User: The target is Ribonuclease VapC: MQDRYLVDKSALARWTKPSVKEVLKPLHERCLLAVCRPTEYEMIHSARDSSEATRISTWLHAFDYLHTDDHTFARALEVQRHALDAGFHRALSLPDLLIAATAELHQRTVLHYDGDFDMIASLTGQPAEWVVPPGSADR

The starting minibinder is: PRSRASLTRREQQIFAFAEAALAHGDLTELAERIIRALEEGDDAFYELADDFEDAFLEDFFNR

Reply: All structures and outcomes here are computed predictions rather than measurements, so real binding may differ.

User: What do F17M and D26F do?

Reply: Binder F17 lies against target R55, T58 and W59, while D26 forms a salt bridge with R55. The candidate is predicted to bind far better and becomes the working design. M17 keeps T58 and W59, and F26 covers R55 and T58. Nonpolar cover may suit this patch more than an exposed charge pair, though neither mutation is tested alone.

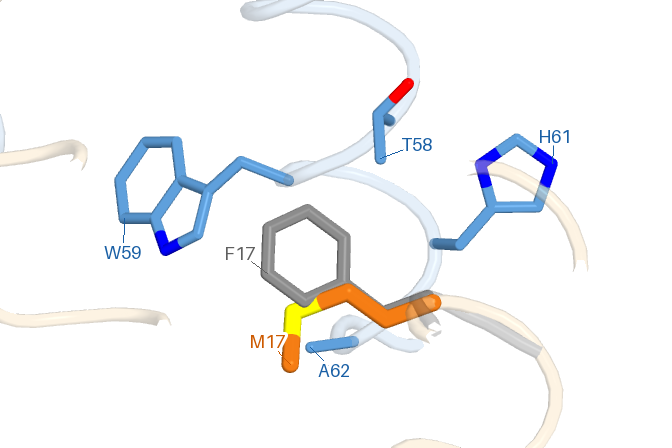
F17M near target T58, W59, H61 and A62, with the old side chain gray, the new orange and target residues blue. These views use one predicted model apiece and draw its polar contacts as dashes; the text follows the consensus of the predictions, so the two can differ.

User: What about adding A21Y and F52Y?

Reply: Both original residues only graze target T58. This pair scores far below the working design. Y21 rests on T58 and Y52 brushes target R55, but binder M17 loses target W59, suggesting that added bulk disturbs nearby packing.

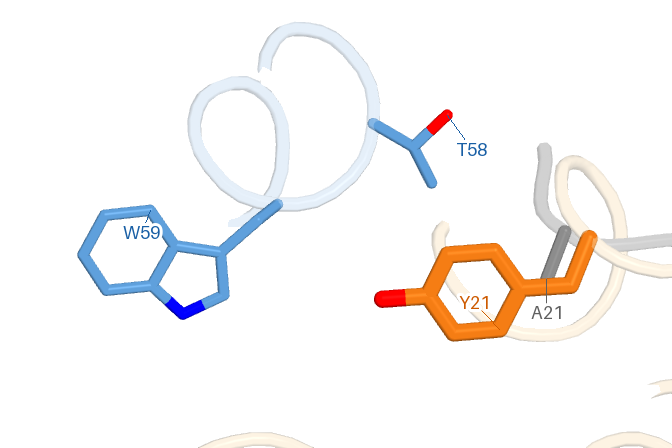
A21Y beside target T58 and W59.

User: And F52I with R63E?

Reply: F52 skims target T58, while R63 touches target R48 and pairs with E52. These mutations are expected to hurt. Neither replacement holds a steady contact, and binder F60 loses target M43, so the binder's tail may be less well anchored.

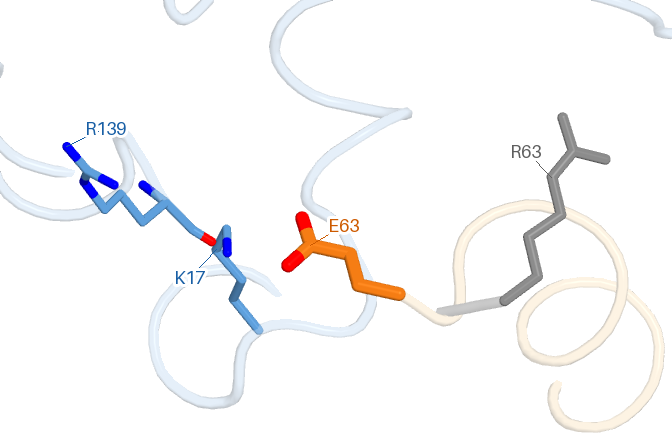
R63E with target K17 and R139.

User: How do R10L and R63Y fare?

Reply: R10 lies along target H28, E29 and C31 and hydrogen-bonds to the A62 backbone; R63 meets target R48 and E52. The candidate is predicted to bind much worse. L10 retains only E29, and Y63 only R48. Lost polar contacts at either position could be responsible.

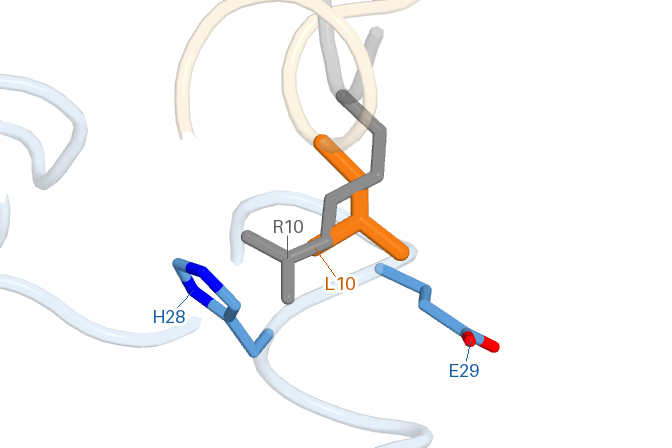
R10L near target H28 and E29.

User: What happens with R9N and E53K?

Reply: R9 touches target C31 and forms a salt bridge with D64; E53 hydrogen-bonds to target H28 and W59. The change is computed to be highly unfavorable. No reliable bound arrangement emerges, so the new contacts are unknown. Plausibly, it matters that asparagine lacks the charge and lysine cannot accept hydrogen bonds.

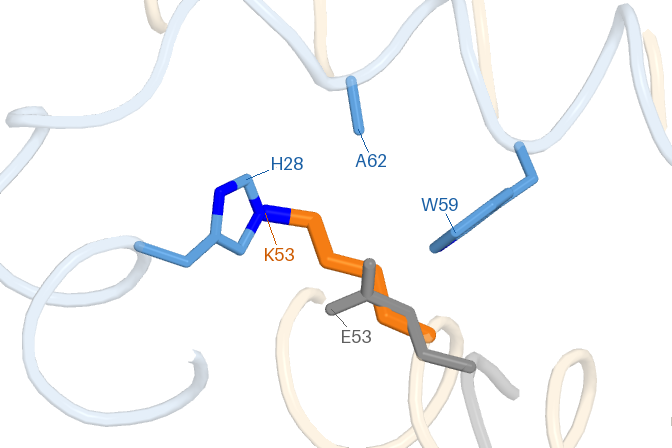
E53K with target H28, W59 and A62.

User: What about A20S and F61L?

Reply: A20 sits against target T58 and H61, and F61 against target L12, A13 and M43. This candidate scores above the working design and replaces it, keeping M17 and F26. S20 adds a hydrogen bond to T58, while L61 settles on target A13, W15 and T16. Either the bond or the repacking could explain the gain.

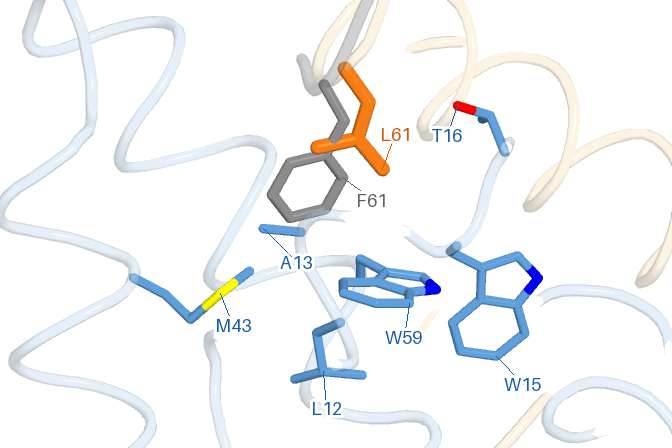
F61L among target L12, A13, W15, T16, M43 and W59.

User: From there, what do Q13N and D59T do?

Reply: Q13 touches target A62 and hydrogen-bonds to D64; D59 pairs with target R55, near E52. The mutations are expected to reduce affinity sharply. N13 loses the D64 bond, and T59 trades its salt bridge for hydrogen bonds and packing with R55. Both losses may contribute.

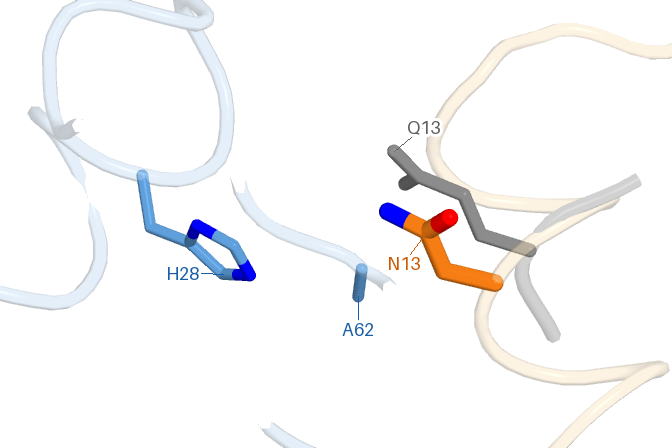
Q13N near target H28 and A62.

User: And S6Q with E53F?

Reply: S6 has no stable target contact, while E53 bonds to target H28 and W59. The result scores far below the working design. Q6 stays unengaged, and F53 spreads over target W15, H28, W59, A62 and F63. The wider packing apparently cannot make up for glutamate's hydrogen bonds.

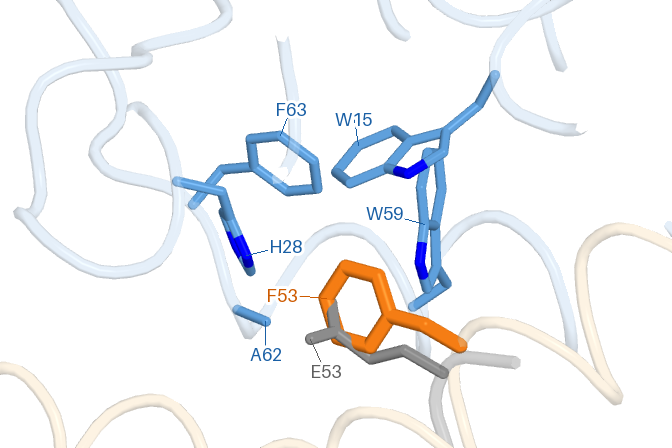
E53F among target W15, H28, W59, A62 and F63.

User: What if E53F comes with Q13N?

Reply: Again, E53 starts out bonded to target H28 and W59, and Q13 to target D64. This combination is predicted to bind far worse. N13 keeps the D64 bond here, while F53 again replaces hydrogen bonds with packing, making it the likelier cause.

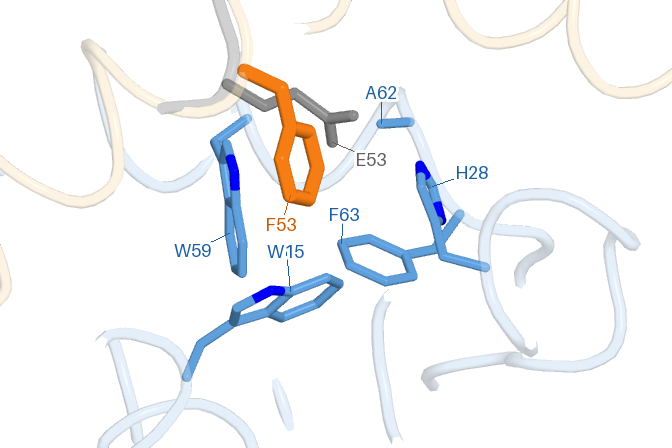
E53F beside target W15, H28, W59, A62 and F63.

User: How about M17E and F26W?

Reply: M17 nestles against target T58, W59 and A62, and F26 covers target R55 and T58. The pair is expected to hurt badly. The binder cannot be placed with confidence. Burying a charge at position 17 may be costly, though the larger ring at 26 could also interfere.

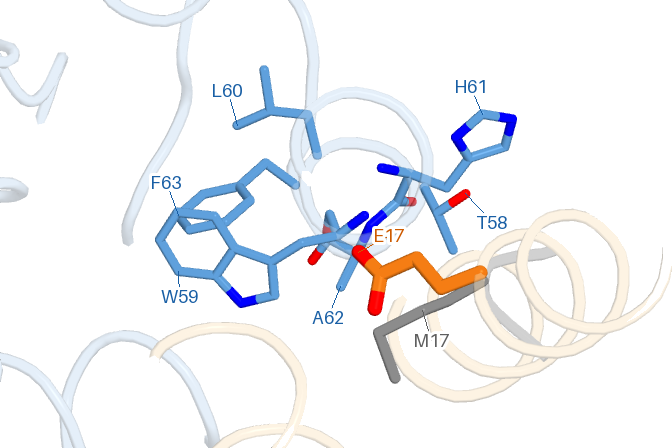
M17E overlaid on the working design's pose, with target T58, W59, H61 and A62.

User: What do Q13N and L57A do together?

Reply: Q13 contacts target A62 and D64, and L57 leans on target W15 and W59. The candidate scores about level with the working design, which stays in place. Both shorter residues keep those partners. Binder R10 loses several contacts, perhaps offset by gains such as a salt bridge from binder D54 to target K25.

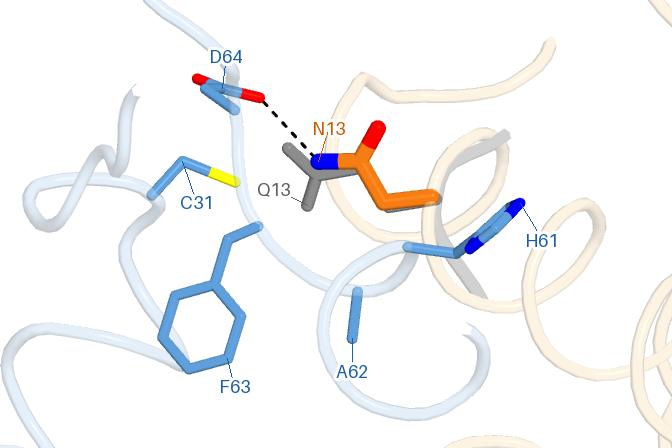
Q13N near target C31, H61, A62, F63 and D64.

User: And E53F with L57A?

Reply: E53 bonds to target H28 and W59, while L57 touches target W15 and W59. Together the mutations are computed to be strongly unfavorable. F53 packs broadly without those bonds, and A57 keeps only W15. Since L57A is tolerated alongside Q13N, suspicion again falls on E53F.

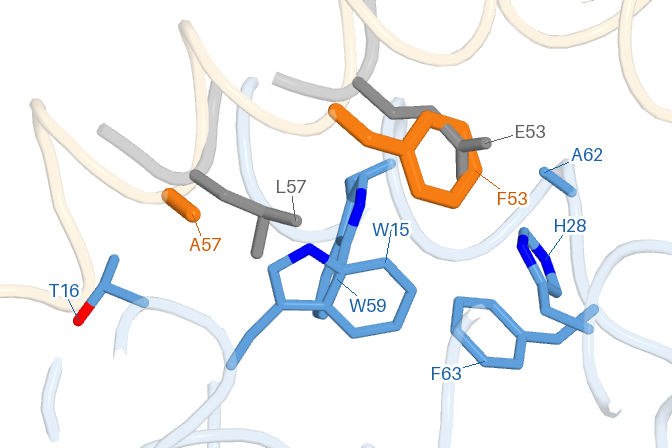
E53F and L57A with target W15, H28, W59 and A62.

User: What comes of R10A and F56L?

Reply: R10 reaches target H28, E29, C31 and A62; F56 rests on target R55, I56 and W59. The pair is expected to reduce affinity greatly. A10 merely brushes E29 and C31, and L56 exchanges I56 for target T58. Shorter reach at either site may be the cost.

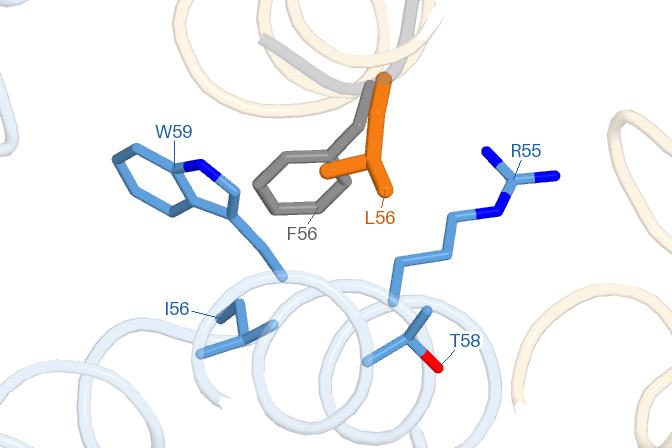
F56L beside target R55, I56, T58 and W59.

User: What about R10H and L57K?

Reply: R10 spans that same patch around target H28, and L57 lies on target W15 and W59. This candidate scores far below the working design. H10 only grazes target C31. K57 keeps both tryptophans but brings a charge to a nonpolar surface, so either mutation could be responsible.

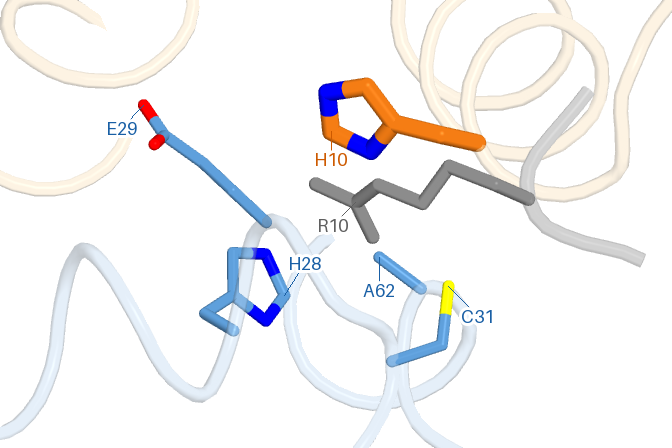
R10H near target H28, E29, C31 and A62.

User: How do F56M and F60M fare?

Reply: F56 contacts target R55, I56 and W59, and F60 contacts target M43, E52 and I56. The candidate is predicted to bind worse. M56 holds only W59, while M60 shifts to R55, I56 and W59. Flexible methionines probably fill this surface less well than rings.

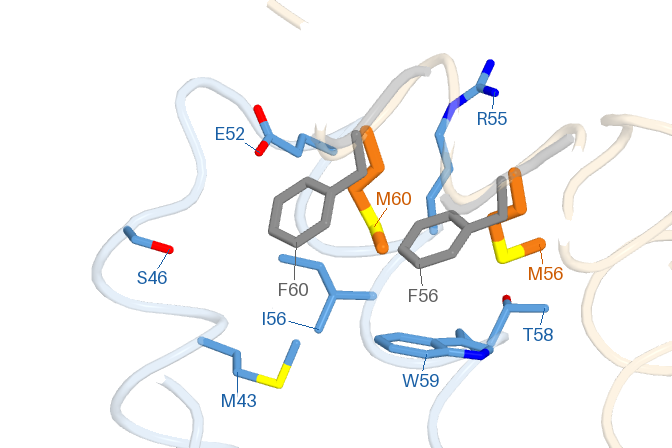
F56M and F60M with target M43, E52, R55, I56 and W59.

User: And A16I with L61Q?

Reply: A16 touches target H61, and L61 sits on target A13, W15 and T16. These mutations are expected to hurt considerably. I16 still meets H61, but binder S20 loses it, and Q61 keeps only T16. Lost nonpolar packing is a plausible cause, possibly with crowding near H61.

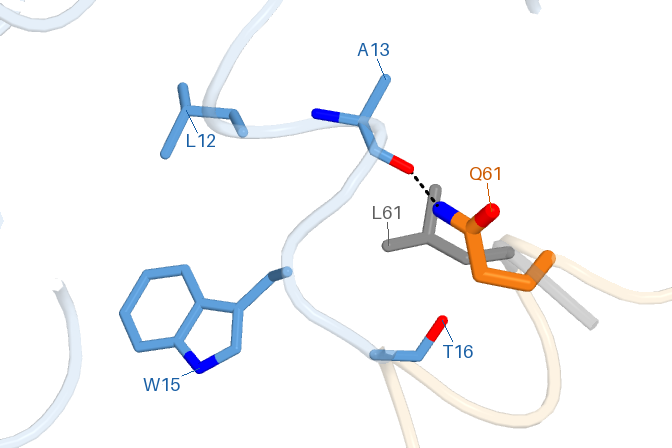
L61Q near target L12, A13, W15 and T16.

User: Which design is best overall, and what does this target want?

Reply: The best carries F17M, A20S, D26F and F61L, and is predicted, with a confident interface, to bind far better than the start: PRSRASLTRREQQIFAMAESALAHGFLTELAERIIRALEEGDDAFYELADDFEDAFLEDFLNR

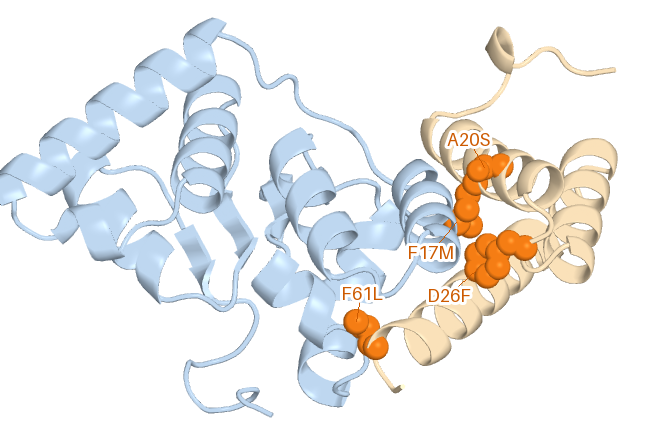
The whole complex, with the target pale blue, the binder pale orange and mutated side chains as orange spheres.

The predictions favor nonpolar cover of the target helix bearing R55, T58 and W59, supplied by binder M17, F26 and F56. They also favor an aromatic ring at binder position 60, reaching target M43, and leucine at 61 together with a small hydrogen-bonding serine at 20.

Among polar contacts, the clearest preference is for binder E53 bonding to target H28 and W59. Long, positive side chains also appear favored at binder positions 9 and 10, facing target D64 and E29, though these change only alongside other mutations and some R10 contacts seem dispensable. Binder positions 13 and 57 tolerate shorter residues in one pairing.

The predictions argue against phenylalanine or lysine at binder position 53 and, less certainly, against a charge at 17, a polar residue at 61 or extra bulk at 16 and 21. Touching more of the target is no sure gain when it costs well-placed hydrogen bonds.